# Variants of a nanobody against the copper chaperone NosL

The target was the copper chaperone NosL from Planococcus.

Target sequence: MKKWILIAITVMILSGCGETDFTPRAIEAETDICAVCNMSITHEEYAAQLIEEDGDHLVFDDLGCLIEHINEMDQAELGAAFIKDAQTNEWLNIERAAYVYAPGEWTPMSYHVLAFENTDAAQQWLDGGQQGELLALDDLYGFDWGNHH

Starting nanobody (VHH), numbered sequentially along the chain: QVQLVESGGGLVQPGGSLRLSCAASGFTFFIFRMNWVRQPPGKGLEWVSDILGFGGEETYADSVEGRFTIIRDNDKKMVYLQMTSLKTEDTAVYYCARGFTRDYNGGYLEGLDYEGQGTQVTVSS

Modelled complex:
């Protein structure tokens, strides 16, 4: 009597499981805490968020707080980052948005940088009689955010 | 100083494959969306593909979707364009470019910074 013991080793390979979800979430005003200043977010229409490579979310009062955080983090941990569109209030990926420095516009941390879905939208906003200048993404990382924390 | 150096172009038959490379230096590579653009003979620049600096999201022009794959390596500061099923209309000088703003309507190539001499791809029998 030959007993063939077939040990079926089921190797569960969790490769790419939950291909990291970089979908931005809604801000919960008065509950969510800015990761930089540790204050409740009160003006969600200016909010920013970051999703780490592992899927963890961080939220911020505005674009300036987000960029300060990115400048200090390990780049390998960064999955995606988002900012509210100044006109539509939709989430924009910061790598695809256009930016305007608009010193006459209020922002929570007084950095006066607004985001738009593209260069056309930013230029149309400026053409509406607004004072400001287009910024590139590179300009944001070198921008003087430093006095407000 | 910003440098973008394209390589890997050549002569290939229709239906063939080719991989282009772009070596980047002189800037913080991972924060920039990277692009391939091309200039066909006697024509203006045409956007081909981009890839986000982090998260790896890719987009493609309709004319290359399903045939070309953009790849980046942030550790090596490299961008690649894997081309398959090549057609004679893919003949062009190919450039890699940093992106500040995405623009799919072709009117805002000013949001792209391309510094290299490009690499020639010729698809002919």
């Amino acid at each position: 009597m030959k007993k063939w013991i077939l040990i079926a080793i089921t190797v569960m390979i969790l490769s790419g499981c939950g291909e990291t979800d970089f979908t931005p979430r809604a801000i919960e005003a008065e509950t969510d805490i800015c990761a930089v200043c540790n204050m409740s977010i009160t003006h969600e229409e200016y909010a920013a968020q970051l999703i780490e490579e592992d899927g963890d979310h961080l939220v911020f009062d505005d674009l300036g707080c987000l960029i300060e955080h990115i400048n200090e983090m390990d780049q390998a941990e960064l999955g995606a980052a988002f900012i509210k569109d100044a006109q539509t209030n939709e989430w924009l990926n910061i790598e695809r948005a256009a930016y305007v420095y608009a010193p006459g516009e209020w922002t929570p941390m007084s950095y006066h940088v607004l985001a738009f879905e593209n260069t056309d939208a930013a230029q149309q906003w400026l053409d509406g009689g607004q004072q400001g200048e287009l910024l590139a993404l590179d300009d944001l990382y070198g921008f003087d955010w430093g006095n407000h924390h | 100083q910003v440098q973008l150096v394209e390589s890997g172009g050549g002569l290939v038959q229709p239906g063939g494959s080719l991989r282009l490379s772009c070596a980047a230096s002189g800037f913080t590579f991972f924060i920039f969306r990277m692009n391939w653009v091309r200039q066909p003979p006697g024509k203006g620049l045409e956007w081909v593909s981009d890839i986000l600096g982090f998260g790896g999201e890719e987009t493609y022009a309709d004319s290359v979707e399903g045939r070309f794959t953009i790849i980046r390596d942030n550790d090596k500061k490299m961008v690649y364009l894997q081309m398959t099923s090549l057609k004679t209309e893919d003949t062009a000088v190919y450039y890699c470019a940093r992106g500040f703003t995405r623009d799919y309507n072709g009117g805002y190539l000013e949001g792209l910074d391309y510094e290299g001499q490009g690499t020639q791809v010729t698809v002919s029998s």

All structures and binding effects were computed rather than measured, and the predictions may be mistaken.

## Round 1: Asp50 to Trp

Changing binder Asp50 to Trp was a predicted regression from the starting design, which remained the reference. Asp50 had formed a salt bridge with target Arg96, whereas Trp50 found no steady partner, and binder Leu52 also stopped packing against Arg96. A bulky, neutral indole cannot replace the charge of a carboxylate, which probably accounted for the result.

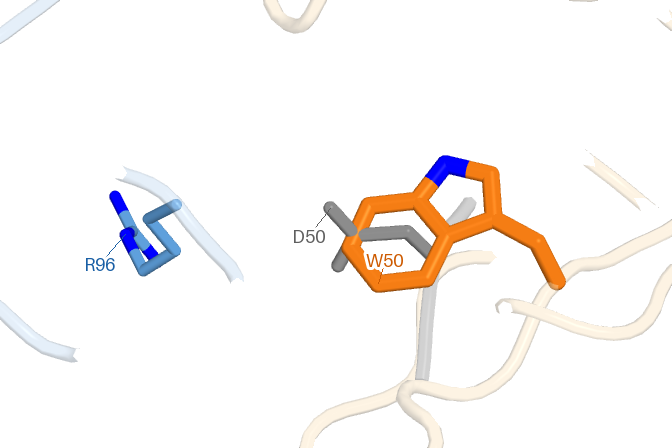
Asp50 to Trp near target Arg96, with the old side chain in gray, the new one in orange and the target residue in blue. In every panel, a dashed line is a polar contact in that particular model; a bond that most other predictions lack is treated as absent in the text.

## Round 2: Phe100 to Ile and Asn105 to Tyr

With binder Phe100 changed to Ile and Asn105 to Tyr, the modelled complex appeared less stable than the reference, and the pair was dropped. Phe100 had rested against target Asp138, but Ile100 made no lasting contact. Position 105 traded a hydrogen bond to target Asp120 for packing against Thr119, and binder Tyr104 lost its hydrogen bond to target Arg96. The decline could not be assigned to either change alone.

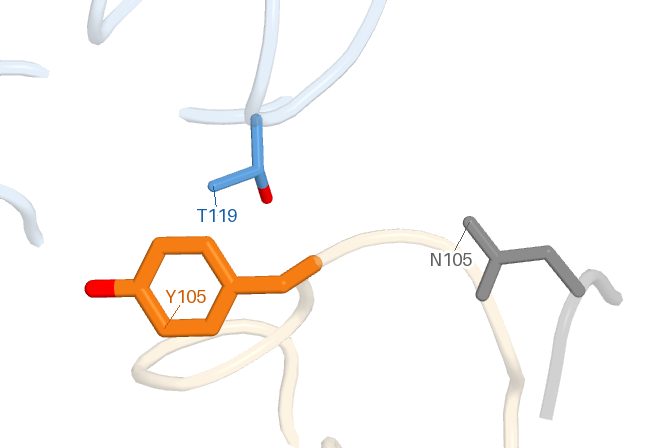
Asn105 to Tyr beside target Thr119, with the old binder laid onto the new pose.

## Round 3: Phe30 to Tyr and Ile31 to Leu

Within the binder, changing Phe30 to Tyr and Ile31 to Leu increased predicted affinity, and this variant became the reference. Tyr30 kept the packing against target Gln75 and also reached Leu78, while Leu31 lay against target Tyr141 as Ile31 had. Binder Asp75 gained a hydrogen bond to target Gln75, although binder Phe54 lost contact with target Ile94 and binder Tyr104 lost its bond to target Arg96. A ring with a polar tip may suit a patch combining glutamine and leucine, but the two changes were not tested separately.

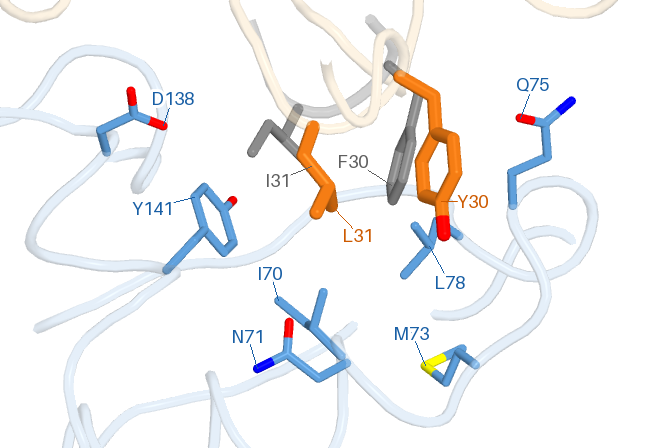
Phe30 to Tyr and Ile31 to Leu among target residues including Gln75, Leu78 and Tyr141.

## Round 4: Phe54 to Gly

Binder Phe54 to Gly was computed to be a step back from the reference and was not kept. The phenylalanine had packed against target Leu78, Gly79, Ala80, Ala81 and Glu95. Glycine retained only the backbone hydrogen bond to Glu95. Binder Arg33 gained a backbone bond to that same residue, while binder Glu57 lost a salt bridge with target Arg96. Uncovering the largely nonpolar patch beneath the ring was the likely cost.

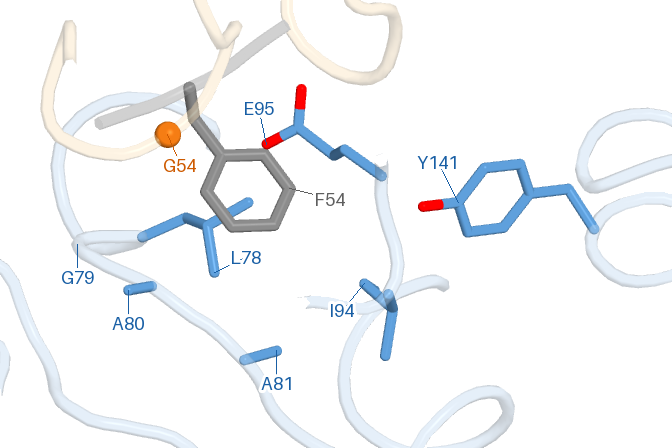
Phe54 to Gly beside target Leu78, Gly79, Ala80, Ala81 and Glu95.

## Round 5: Tyr30 to His

Carrying binder Tyr30 to His, the complex was predicted to be less stable than the reference, so Tyr30 stayed. His30 still lay against target Gln75 and hydrogen-bonded to its backbone, but no longer reached Leu78. Binder Leu31 gained contact with Gln75, binder Asp75 lost its bond to it, and binder Phe54 left target Ala80 and Ala81. The smaller, more polar ring may have fitted this surface less well, though no single lost contact stood out as the cause.

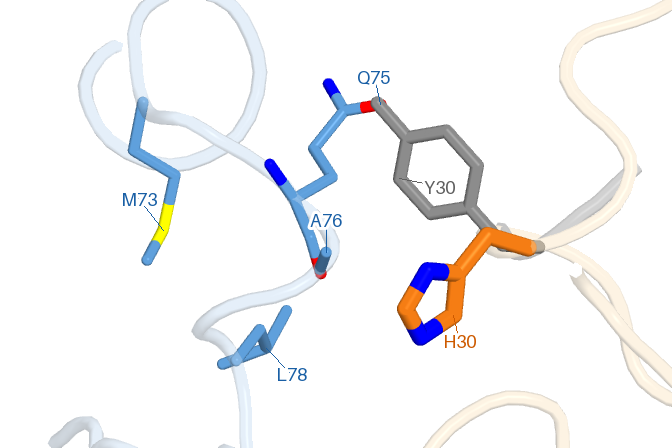
Tyr30 to His with target Met73, Gln75, Ala76 and Leu78.

## Round 6: Tyr30 to Arg and Gly53 to Ala

Changing binder Tyr30 to Arg and Gly53 to Ala left predicted affinity about the same, and the reference stood. Arg30 touched target Gln75 but not Leu78, and Ala53 preserved the backbone hydrogen bond to target Glu95. The pose shifted, bringing binder Leu31 against target Gln75 and binder Arg102 against target Thr119, while binder Phe54 lost target Gly79, Ala80 and Ala81. These gains and losses may have roughly cancelled.

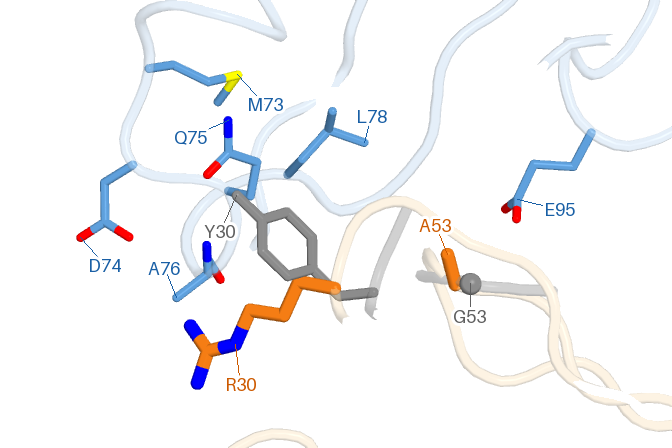
Tyr30 to Arg and Gly53 to Ala among target residues including Gln75, Leu78 and Glu95.

## Round 7: Phe100 to Gly and Asn105 to Ser

Binder Phe100 to Gly with Asn105 to Ser was a predicted improvement on the reference, and both changes were carried forward. In the outgoing reference, Phe100 had packed against target Ala136 and Leu137. Gly100 had no steady contact, nor did position 105 before or after. Elsewhere, binder Arg33 gained a backbone hydrogen bond to target Glu95, and binder Thr101 settled against target Asn118. Smaller residues may have let the loop lie more comfortably, since contacts at the changed positions did not explain the gain.

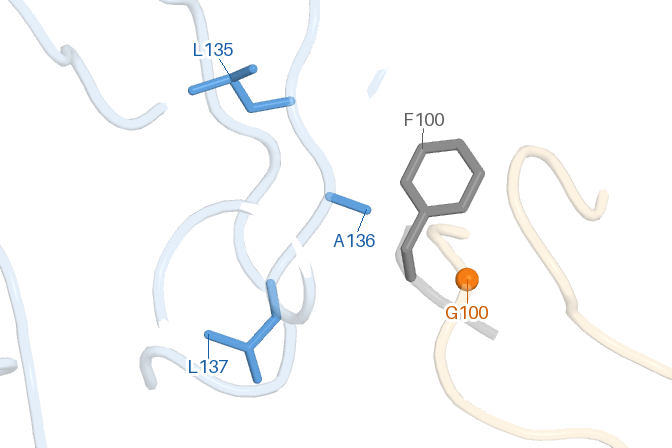
Phe100 to Gly beside target Leu135, Ala136 and Leu137.

## Round 8: Tyr30 to Phe and Gly55 to Ser

With binder Tyr30 changed to Phe and Gly55 to Ser, the computed complex looked less stable than the reference, and neither change was retained. Phe30 kept the packing against target Gln75 and Leu78. Ser55 hydrogen-bonded to target Glu95, giving up the backbone-to-backbone bond between Gly55 and target Gly79. Among other rearrangements, binder Asp50 lost its salt bridge with target Arg96. The contacts pointed toward position 55, where glycine may permit a backbone shape that serine disfavors, but that change was not isolated.

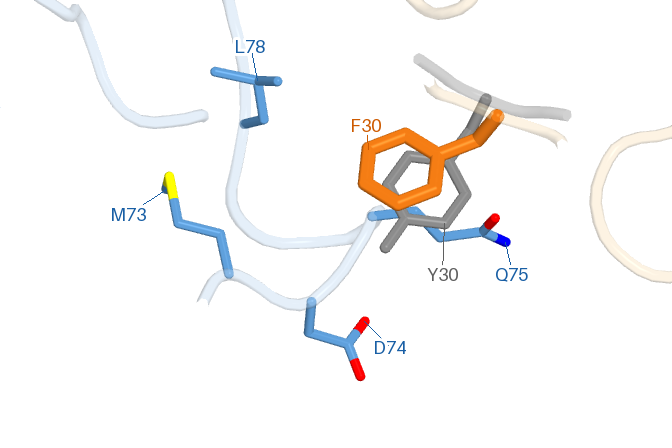
Tyr30 to Phe with target Met73, Asp74, Gln75 and Leu78.

## Round 9: Gly53 to Asp and Tyr104 to Phe

Within the binder, Gly53 to Asp with Tyr104 to Phe sharply decreased predicted affinity, leaving the reference in place. Gly53 had made a backbone hydrogen bond to target Glu95, whereas Tyr104 had only grazed target Glu117 and Asn118. The variant could not be placed reliably on the target, so its contacts were unknown. Repulsion between Asp53 and Glu95 was plausible, although this round could not separate the changes.

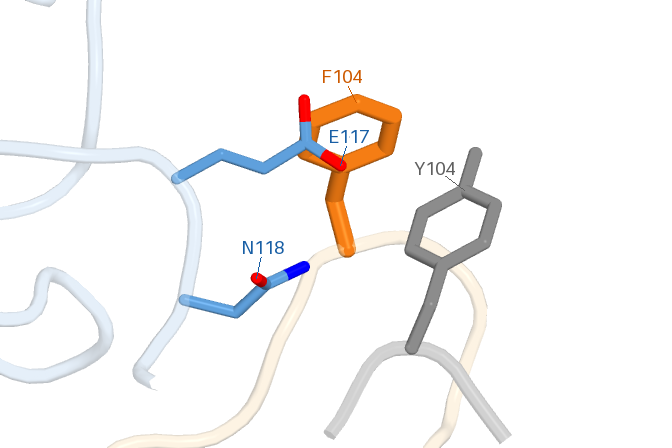
Tyr104 to Phe near target Glu117 and Asn118, with the variant laid onto the reference pose.

## Round 10: Phe54 to Gln

Binder Phe54 to Gln was a modelled regression from the reference and was set aside. Gln54 kept the backbone bond to target Glu95 and still touched Leu78 and Gly79, but no longer packed against Ala80, Ala81 or Glu95. Hydrogen bonds from binder Gly55 to target Gly79 and from binder Asp75 to target Gln75 also disappeared. Together with round 4, this suggested that the patch prefers a broad nonpolar ring to either a flexible amide or an empty space.

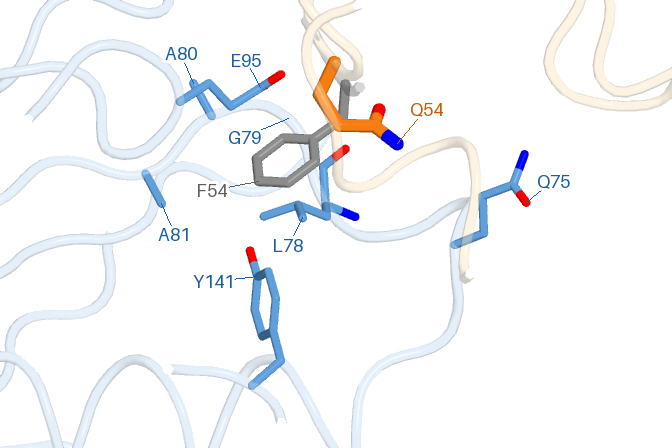
Phe54 to Gln beside target Leu78, Gly79, Ala80, Ala81 and Glu95.

## Round 11: Tyr30 to Asp and Leu52 to Asp

Carrying binder Tyr30 to Asp and Leu52 to Asp, the complex was predicted to be far less stable than the reference, and the pair was discarded. Tyr30 had covered target Gln75 and Leu78, and Leu52 had lain against target Glu95 and Arg96. No dependable pose emerged for the variant. Short, charged side chains would offer less packing surface at both sites, and Asp52 might repel Glu95, but their separate effects were unresolved.

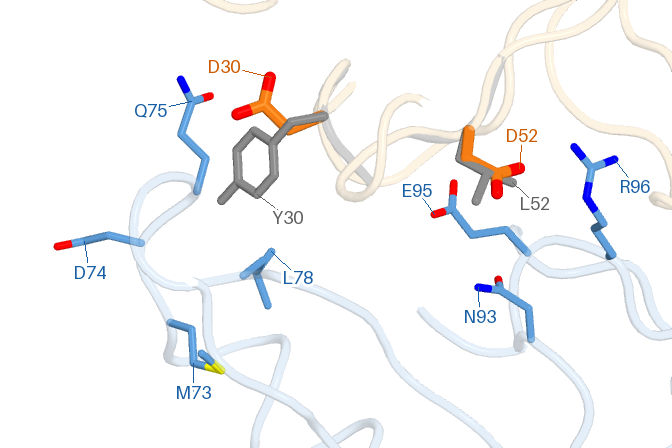
Tyr30 to Asp and Leu52 to Asp near target Gln75, Leu78, Glu95 and Arg96, with the variant laid onto the reference pose.

## Round 12: Phe32 to Asn

Changing binder Phe32 to Asn did not appreciably alter predicted affinity, and the reference kept Phe32. Packing against target Asp138 and Tyr141 gave way to a hydrogen bond with Asp138. The two contacts gained in round 7 were lost, but so was a close approach of like charges between binder Asp103 and target Asp120. The position seemed to accept either aromatic packing or a polar bond.

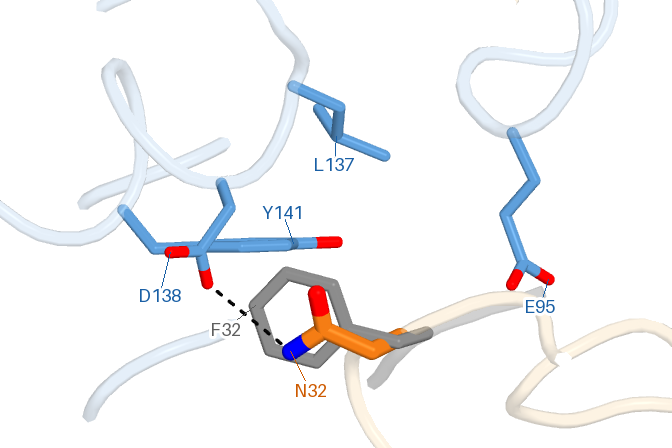
Phe32 to Asn with target Glu95, Leu137, Asp138 and Tyr141.

## Round 13: Gly53 to Asp

Binder Gly53 to Asp alone was a large predicted regression from the reference and was not adopted. The glycine backbone had bonded to target Glu95, and the variant yielded no trustworthy pose. This change was therefore probably sufficient to explain round 9. Because alanine had been tolerated alongside another change in round 6, the likely difficulty was the charge or greater bulk of aspartate next to Glu95.

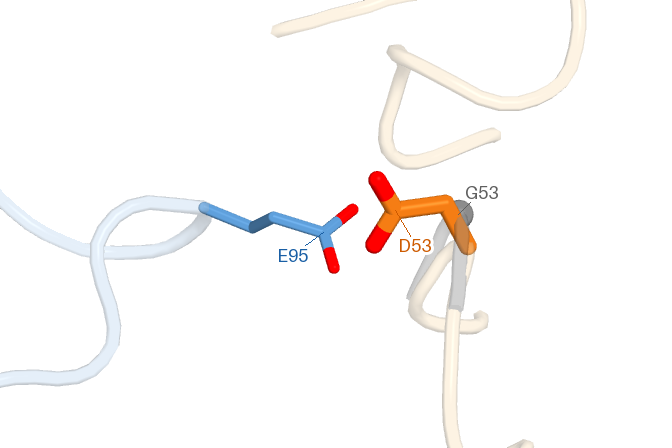
Gly53 to Asp beside target Glu95, with the variant laid onto the reference pose.

## Round 14: Gly55 to Ala and Arg102 to Asn

With binder Gly55 changed to Ala and Arg102 to Asn, the modelled complex appeared less stable than the reference, which was retained. Ala55 exchanged the backbone bond with target Gly79 for one to Glu95. Arg102 had sat near the like charge of target Arg96, whereas Asn102 packed against that residue and bonded to its backbone. Binder Phe54 reached target Ile94, but the contacts gained in round 7 vanished. As in round 8, losing the Gly79 bond may have mattered, though a second change again obscured the cause.

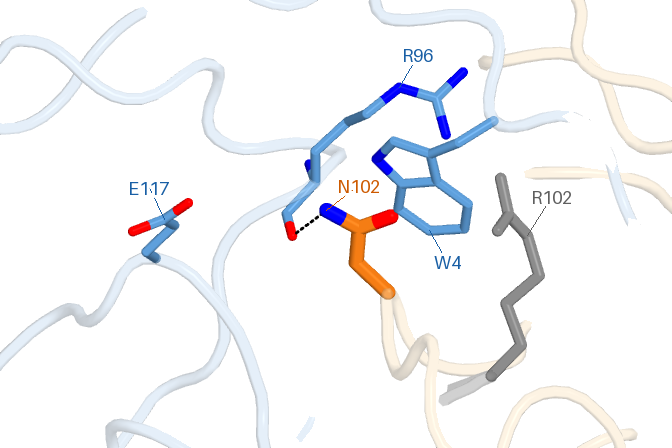
Arg102 to Asn near target Arg96 and Glu117, with the old binder laid onto the new pose.

## Round 15: Arg98 to Thr

Within the binder, Arg98 to Thr increased predicted affinity and gave a new reference. Arg98 had packed against target Asp138 and formed a salt bridge with it, while Thr98 had no steady target contact. The pose shifted, however, and binder Gly100 formed backbone-to-backbone hydrogen bonds with target Leu137 and Asp138. Binder Thr101 left target Asn118, and binder Asp103 was no longer close to target Asp120. Removing the long arginine may have allowed a backbone pairing worth more than the salt bridge.

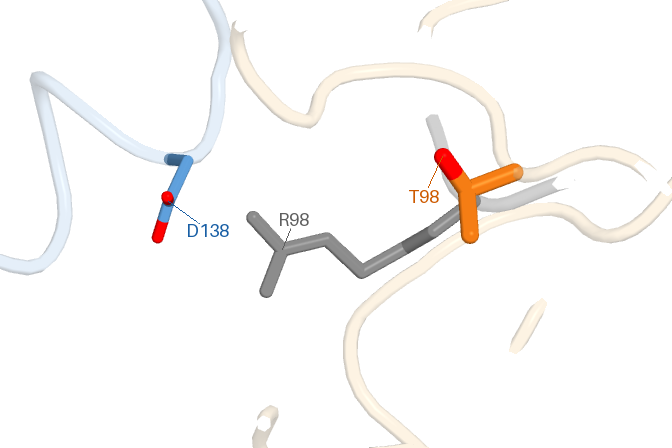
Arg98 to Thr beside target Asp138.

## Final design

The round 15 variant was the best overall and was predicted to bind far better than the starting design. It carried Phe30 to Tyr, Ile31 to Leu, Arg98 to Thr, Phe100 to Gly and Asn105 to Ser, and its interface was modelled with confidence.

Final sequence: QVQLVESGGGLVQPGGSLRLSCAASGFTFYLFRMNWVRQPPGKGLEWVSDILGFGGEETYADSVEGRFTIIRDNDKKMVYLQMTSLKTEDTAVYYCATGGTRDYSGGYLEGLDYEGQGTQVTVSS

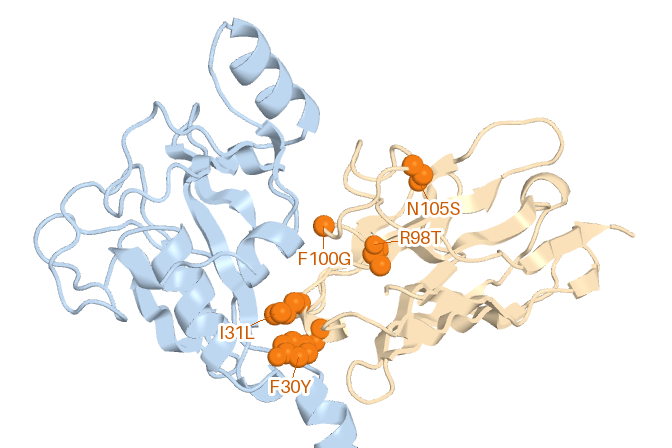
The whole final complex, with the target in pale blue, the binder in pale orange and the side chains that differ from the start as orange spheres.

## What the predictions favored

The predictions favored an aromatic ring at binder position 54, covering target Leu78 through Ala81. It was flanked by Gly53 and Gly55, whose backbones bonded to target Glu95 and Gly79, respectively. Target Arg96 was best met by an acid at binder position 50, accompanied by a second salt bridge from Glu57 and nonpolar packing from Leu52. Binder Tyr30 and Leu31 were the preferred pair against target Gln75, Leu78 and Tyr141, while position 32 accepted Phe or Asn.

Near target Leu137 and Asp138, the favored binder had small residues, Thr98 and Gly100, and paired through its backbone. Its Arg102 added a salt bridge with target Asp139.

The predictions argued most strongly against aspartate at binder position 53, or at 30 and 52 together. They also disfavored Trp at 50, His at 30, loss of the ring at 54 and, on the evidence of paired changes only, a side chain at 55.